Tuning a minibinder against a Rhizobium aldolase

The target is an aldolase, or possibly one domain of it, from an unclassified Rhizobium.

Target sequence: MKNESGAETSEPFDSSPLNEIRARRNRLAGYWAGQKLNLSGDDLSAYVEDVHRSDFEIAGDADIIAKLIHDLEAKGITVSEEEMRKLLKSFHRQSLLDSHSTD

The binder is a helical miniprotein of 77 residues.

Starting sequence: QSRAYFERLLQRALRLAQEERENTDDEELREAYREIVAIARDALATATDRDSYRYYIDLIYDVADENGLERFRRALQ

Predicted structure:
């Protein structure tokens, strides 16, 4: 089986398990921030999805980080960009562990 | 630093982590190497540019540093 030219899609590829890892990471971050914002139930679920949707870049995290910092600051909670990047790294590691815990 | 450089580094990290995991009975070290393998595989499948490669390399270094994997860390330098 050969697969050469089909790699240029700019759209998310829904069947890719690796998109699921990044999506789970983003949702973990949204869940964490939403709890800090005292959201619950449907409001928390909607916020979590809103955080995930702020991830516009294939490679970068600037948009999701900016949103998280901004939303928390509106409630008087300060998290620096450096701290947020460390948190995202920890959520990414957790997402990977959740996906490959039996490997 | 080029894409080829990062891909070779990630492939080296993957191979070394698999070898080290096979050669240790320490449960905490085995888990650390398992995590490095998972990170390296995700990186090789997902990273598309210098920033994304750096992101994954930093994750691998964080795991190694947290677990005192000094030999592994030096072998990647």
């Amino acid at each position: 089986m050969k697969n050469e030219s089909g790699a240029e899609t700019s759209e998310p590829f829904d069947s890719s398990p690796l998109n699921e890892i990044r999506a789970r990471r983003n949702r973990l971050a949204g869940y964490w921030a939403g709890q800090k914002l005292n959201l619950s139930g449907d409001d928390l679920s909607a916020y979590v999805e809103d955080v995930h949707r702020s991830d516009f870049e294939i490679a970068g995290d600037a948009d999701i980080i900016a949103k998280l910092i901004h939303d928390l600051e509106a409630k008087g909670i300060t998290v620096s960009e450096e701290e947020m990047r460390k948190l995202l790294k920890s959520f990414h590691r957790q997402s990977l562990l959740d996906s490959h815990s039996t490997d | 630093q080029s894409r080829a450089y990062f891909e070779r580094l990630l492939q080296r990290a993957l191979r070394l982590a698999q070898e080290e995991r096979e050669n240790t009975d320490d449960e905490e070290l085995r888990e650390a190497y398992r995590e490095i393998v998972a990170i390296a595989r995700d990186a090789l499948a997902t990273a598309t540019d210098r920033d994304s490669y750096r992101y994954y390399i930093d994750l691998i270094y964080d795991v190694a540093d947290e677990n005192g994997l000094e030999r592994f860390r030096r072998a990647l330098q």

The site is mostly helical. The target offers hydrophobic Leu18, Leu96 and Leu97 beside His92 and positively charged Arg25, Lys89 and Arg93, and the binder faces them with its second and third helices. Nothing here has been assayed: all structures and effects on binding are a model's predictions. Each mutant is compared with the parent sequence, meaning the best binder so far.

1. Does glutamate in place of Asp42, with aspartate in place of Glu66, leave the binder's affinity intact? No, predicted affinity drops sharply. In the parent sequence, Asp42 hydrogen-bonds to the target's His92 and rests against Leu96, while Glu66 forms a salt bridge with its Arg93. Both mutations keep the charge and alter only the reach, yet the mutant finds no reliable placement, so its contacts cannot explain the loss.

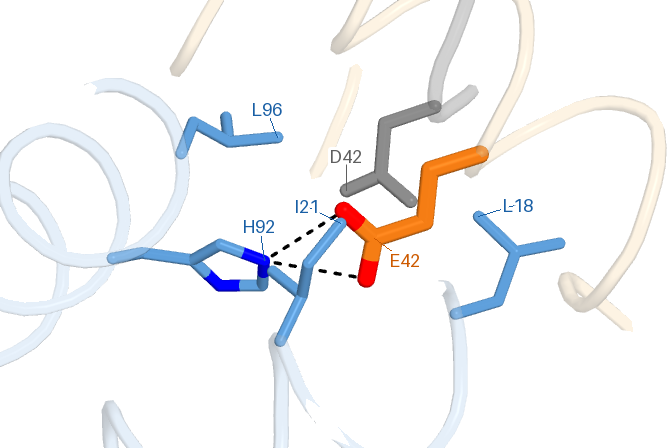
Glutamate in place of Asp42 near the target's His92 and Leu96, with the old side chain gray, the new one orange and target residues blue. Each close-up shows one of several predicted models, with close polar atoms joined by dashes; the text goes by what most predictions agree on, which may be fewer bonds.

2. Would leucine in place of Asp42, again with aspartate in place of Glu66, make a stronger or a weaker candidate? Much weaker, the prediction suggests. Leucine cannot supply the hydrogen bond to the target's His92, which may contribute, but no dependable complex emerges to show this.

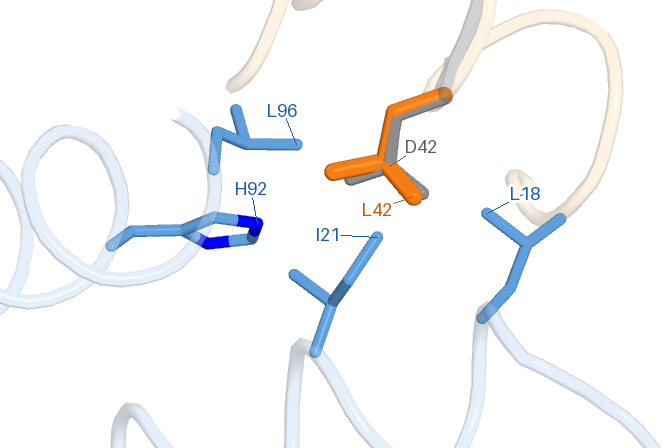
Leucine in place of Asp42, laid onto the parent's pose, near the target's His92 and Leu96.

3. Is it correct to say that aspartate in place of Glu35, with phenylalanine in place of Ile39, outperforms the parent sequence? No, its computed binding is far poorer, and its position on the target is uncertain. Glu35 normally pairs with the target's Arg93 and lies against Leu97, while Ile39 meets Leu96. The shorter acid may fall short, or the ring may crowd its neighbors.

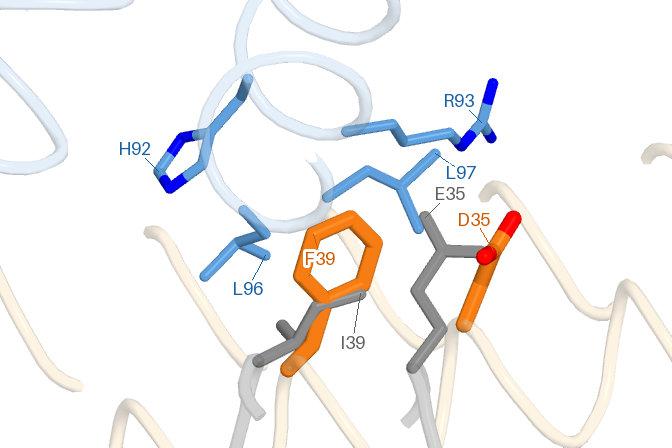
Phenylalanine in place of Ile39 and aspartate in place of Glu35, near the target's Arg93, Leu96 and Leu97.

4. Is affinity intact with leucine in place of Ala38 and aspartate in place of Glu66? Predicted affinity actually increases. Ala38, on the second helix, only grazes the target's Leu96, whereas leucine reaches its His100. Asp66 keeps the salt bridge to Arg93. The binder also gains a hydrogen bond from Arg34 to the backbone of His100 and a salt bridge from Asp62 to the target's Lys89. Extra hydrophobic packing is a plausible cause, though neither mutation is tested alone. Both enter the parent sequence.

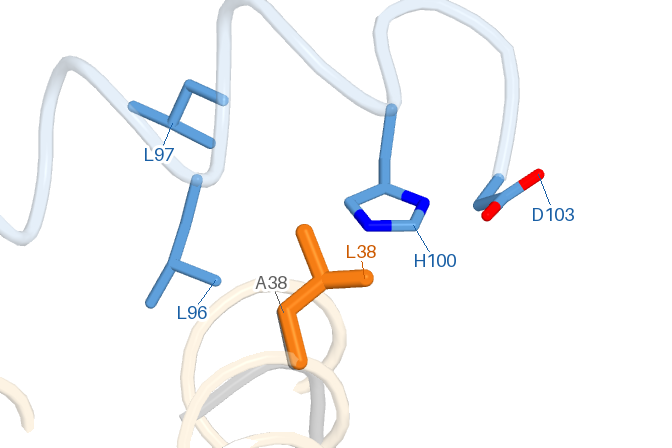
Leucine in place of Ala38, near the target's Leu96, Leu97 and His100.

5. Would glutamate in place of Asp42, with valine in place of Thr46, bind more strongly or more weakly? More strongly, according to the model. Glu42 keeps the hydrogen bond to the target's His92 and now packs against His92 and Ile21 instead of Leu96. Valine swaps threonine's hydroxyl for a methyl group, and a glancing contact with the target's Leu18 becomes real packing. Both mutations are kept. Glu42 and Asp66 also occur together in the first mutant, so their effect seems to depend on their surroundings, which now include Leu38 and Val46.

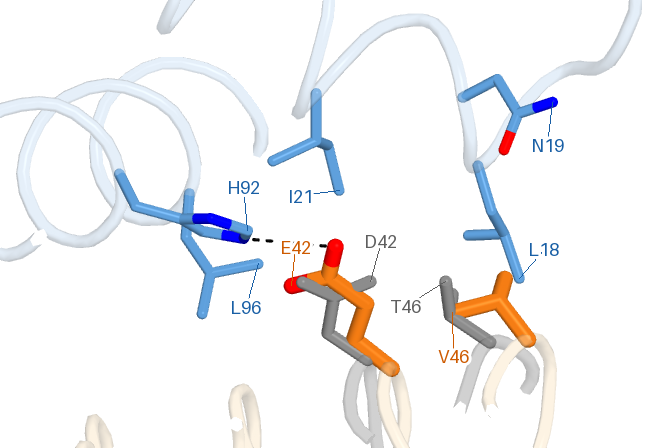
Glutamate in place of Asp42 and valine in place of Thr46, near the target's Leu18, Ile21 and His92.

6. Can we say that glutamine in place of Glu35, with valine in place of Leu59, outperforms the parent sequence? No, it is predicted to underperform badly, with no trustworthy binding arrangement. Glutamine lacks the charge for a salt bridge to the target's Arg93. Valine is shorter than Leu59, which sits on the third helix against the target's Lys89 and His92. Either change could be responsible.

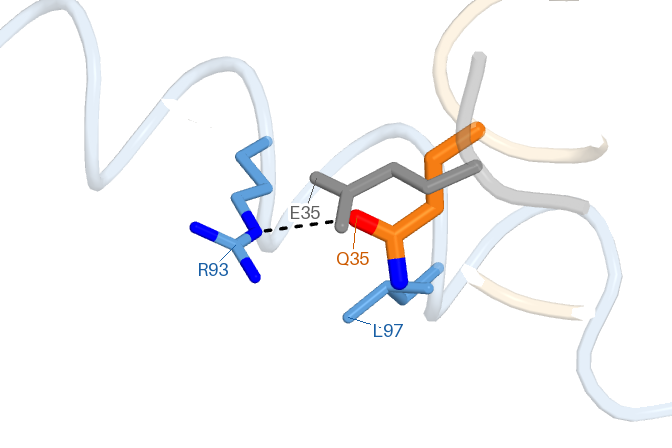
Glutamine in place of Glu35, near the target's Arg93 and Leu97.

7. Does glycine in place of Ala43, with valine in place of Ala45, preserve affinity? It does more than that, as computed affinity rises. Position 43 has no lasting contact with the target before or after. Position 45 touches the target's Leu18 in both cases, and valine may cover that hydrophobic side chain more fully, although the contacts alone do not explain the gain. Both mutations are carried forward.

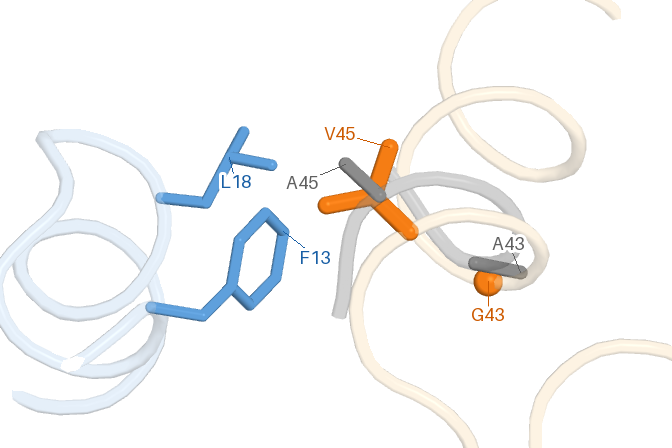
Valine in place of Ala45 and glycine in place of Ala43, with the target's Phe13 and Leu18.

8. Is a mutant with alanine in place of Leu38 and isoleucine in place of Val63 a stronger or a weaker candidate? Far weaker, by prediction, and it cannot be placed with confidence. Leu38 now spans the target's Leu96 and His100, and returning to alanine probably gives up much of that packing. Isoleucine also adds bulk where Val63 meets the target's Arg93, so the causes cannot be separated.

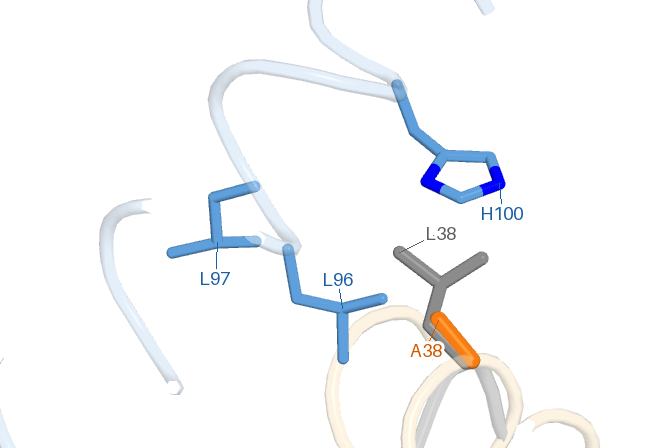
Alanine in place of Leu38, laid onto the parent's pose, near the target's Leu96 and His100.

9. Does aspartate in place of Glu35, with glutamine in place of Leu59, outperform the parent sequence? No, modelled binding falls far behind, and the binder shifts. Asp35 leaves the target's Arg93 and Leu97 for Leu96 and a hydrogen bond to His100. Gln59 hydrogen-bonds to the target's His92 but loses Lys89. Binder residues Glu31, Arg34 and Ile39 find new packing, yet the Arg34 and Glu42 hydrogen bonds disappear, as does Leu38's contact with the target's His100. The new contacts apparently make a poor trade.

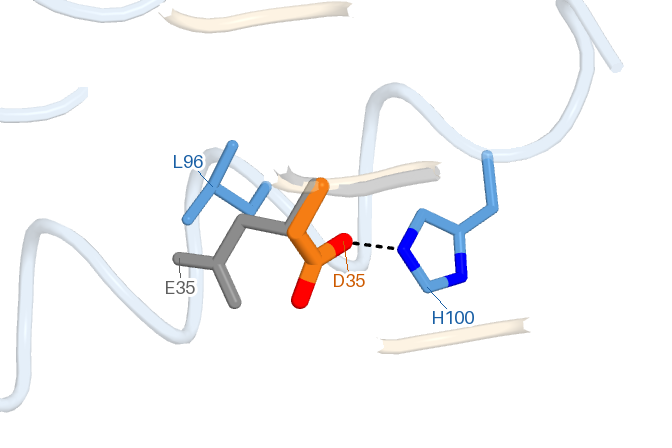
Aspartate in place of Glu35, with the old binder laid onto the new pose, near the target's Leu96 and His100.

10. Does affinity survive glutamate in place of both Gln11 and Asp51? Yes, predicted affinity is essentially unchanged. These positions, on the first and third helices, make no steady contact with the target in either form, which probably explains the indifference. The parent sequence stays as it is.

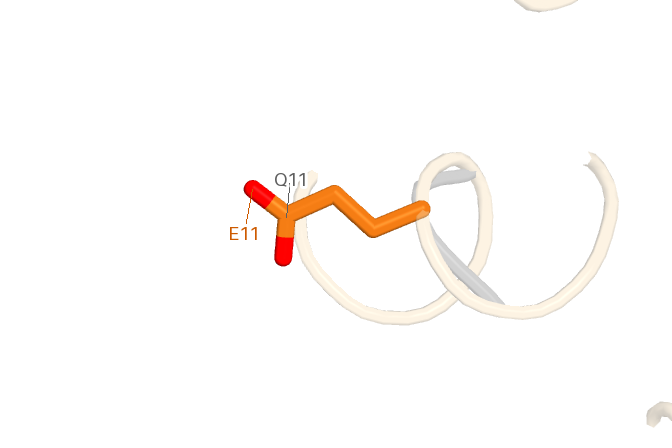
Glutamate in place of Gln11, with the old binder laid onto the new pose and no target residue close enough to draw.

11. Would leucine in place of Arg34, with glutamate in place of Leu59, strengthen or weaken binding? It is expected to weaken it greatly. Leu34 lies against the target's His100 but cannot replace arginine's hydrogen bond to that backbone. Glu59 hardly reaches the target's Lys89 and His92, despite a charge that might seem to suit lysine. The binder's Tyr55 and Tyr56 both lose His92, while its Ser52 and Tyr55 settle near the target's Ala59.

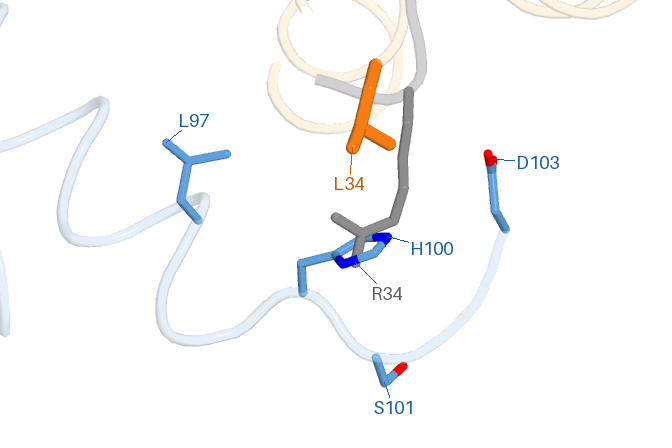
Leucine in place of Arg34, near the target's His100, Ser101 and Asp103.

12. Is it fair to say that tyrosine in place of Leu38, with leucine in place of Asp62, beats the parent sequence? No, it trails by a wide margin in the prediction, without a settled pose. Tyrosine may fit poorly against the target's Leu96 and His100, and leucine cannot maintain Asp62's salt bridge with the target's Lys89.

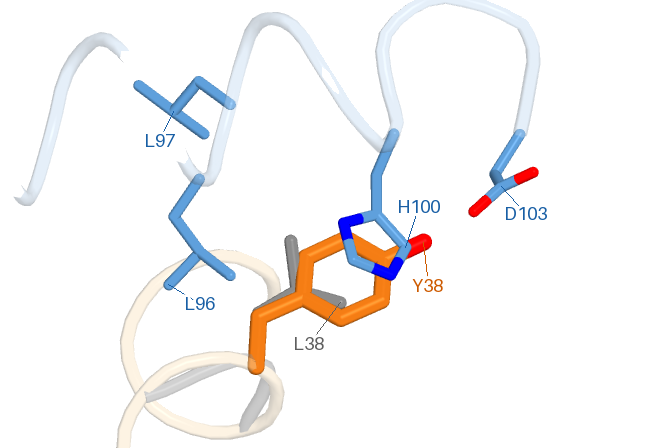
Tyrosine in place of Leu38, laid onto the parent's pose, near the target's Leu96 and His100.

13. Do leucine in place of Ile39 and serine in place of Leu59 leave affinity intact? No, computed affinity falls steeply. Leu39 still packs against the target's Leu96, but little Ser59 loses His92 and only brushes Lys89. The binder's Tyr55 picks up Lys89 while losing its hydrogen bond to the target's Arg25, and Glu42 parts from the target's Ile21. Lost packing at position 59 is the likelier cause, though unproven.

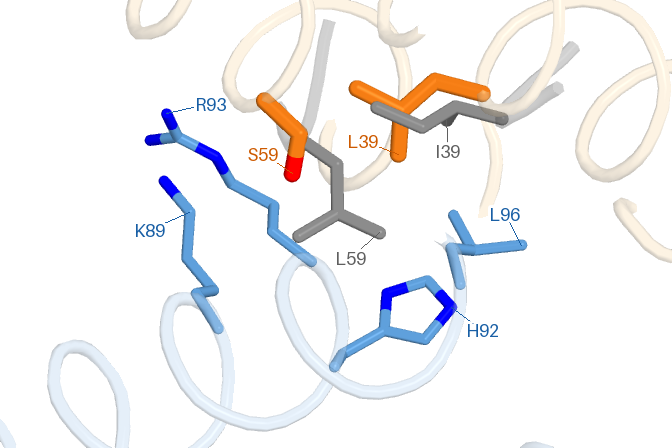
Leucine in place of Ile39 and serine in place of Leu59, near the target's Lys89, His92 and Leu96.

14. Would leucine in place of Glu31, with alanine in place of Ile39, give a stronger or a weaker binder? Weaker, the model suggests, though not drastically. Position 31 loses only a faint contact with the target's Leu97. Alanine scarcely reaches the target's Leu96, which isoleucine covers, and the binder's new Glu42 contact with Leu96 does not seem to compensate.

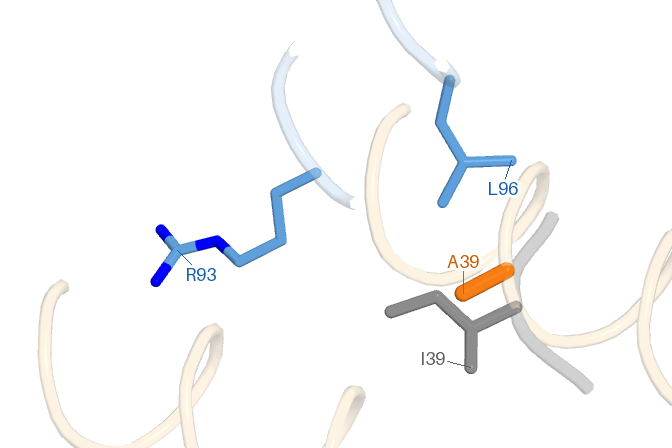
Alanine in place of Ile39, near the target's Arg93 and Leu96.

15. Is it correct that methionine in place of Glu42, with isoleucine in place of Val46, outperforms the parent sequence? No, predicted binding is much worse, and no convincing complex forms. Methionine could suit the target's Ile21 but is a poor hydrogen-bond partner for His92. Isoleucine might also be too large where valine meets the target's Leu18.

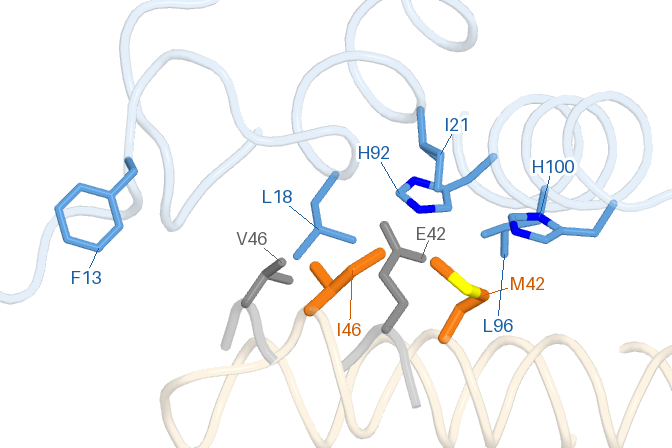
Methionine in place of Glu42 and isoleucine in place of Val46, near the target's Leu18, Ile21 and His92.

16. Does the binder keep its affinity with leucine in place of Glu35 and serine in place of Glu42? No, modelled affinity plunges, and the placement becomes unreliable. Leucine cannot form the salt bridge to the target's Arg93, and serine is probably too short to engage both its Ile21 and His92.

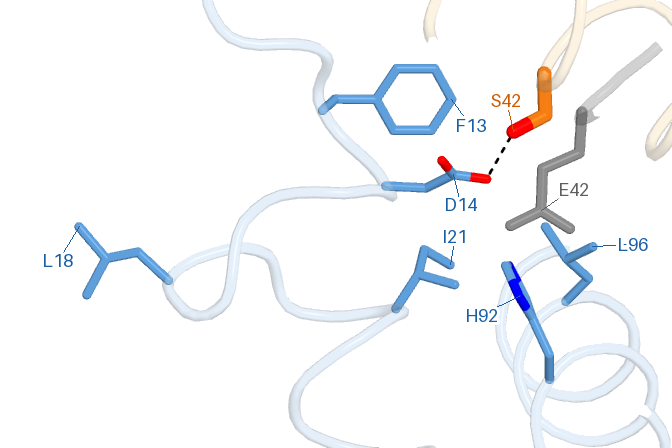
Serine in place of Glu42, near the target's Ile21, His92 and Leu96.

17. Would proline in place of Leu38, with alanine in place of Leu59, be a stronger or a weaker candidate? Much weaker, as computed, with no well-defined pose. The mutant removes one leucine from the target's Leu96 and His100 and another from its Lys89 and His92. Proline may also distort the binder's second helix.

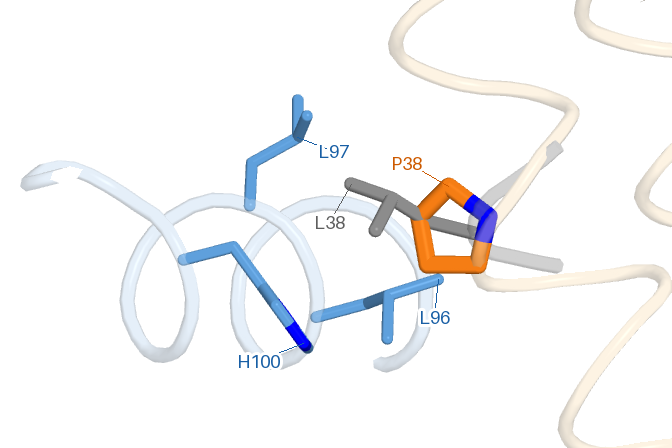
Proline in place of Leu38, laid onto the parent's pose, near the target's Leu96 and His100.

The best design overall is the seventh mutant, which carries Leu38, Glu42, Gly43, Val45, Val46 and Asp66. It is predicted to bind far better than the starting sequence, through a confidently modelled interface.

Final sequence: QSRAYFERLLQRALRLAQEERENTDDEELREAYREIVLIAREGLVVATDRDSYRYYIDLIYDVADDNGLERFRRALQ

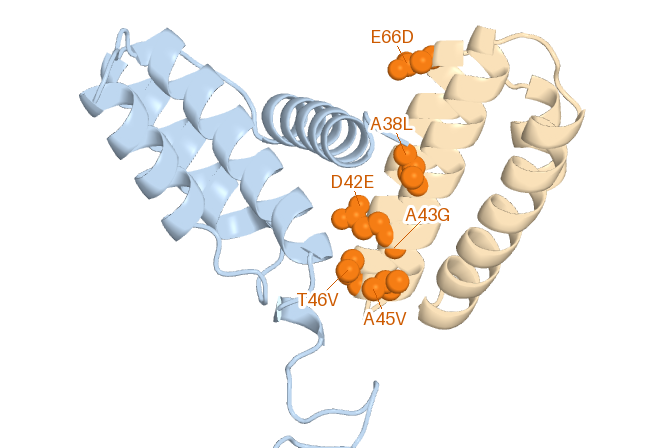
The final complex, with the target pale blue, the binder pale orange and side chains that differ from the start shown as orange spheres.

So what does this target want? Because the mutations come in pairs, preferences at single positions remain inferences. On the binder's second helix, the predictions favor medium-sized hydrophobic side chains: Leu38 against the target's Leu96 and His100, Ile39 against Leu96, and Val45 and Val46 against Leu18. On the third helix they favor Leu59 against the target's Lys89 and His92, since every mutant replacing it fares far worse. The binder's Tyr55 and Tyr56 also pack on His92, and its Val63 on Arg93.

Around this packing, the predictions favor acids that can reach their partners: binder Glu35 and Asp66 for the target's Arg93, Asp62 for its Lys89, and Glu42 for its His92. Hydrogen bonds from the binder's Arg34 to the target's His100 backbone, and from Tyr55 to Arg25 and His92, complete the interface. The predictions discourage shortening or neutralizing Glu35, removing the acid at 42 or 62, shrinking the side chains at 38, 39 or 59, and putting aromatic rings at 38 or 39 or proline at 38.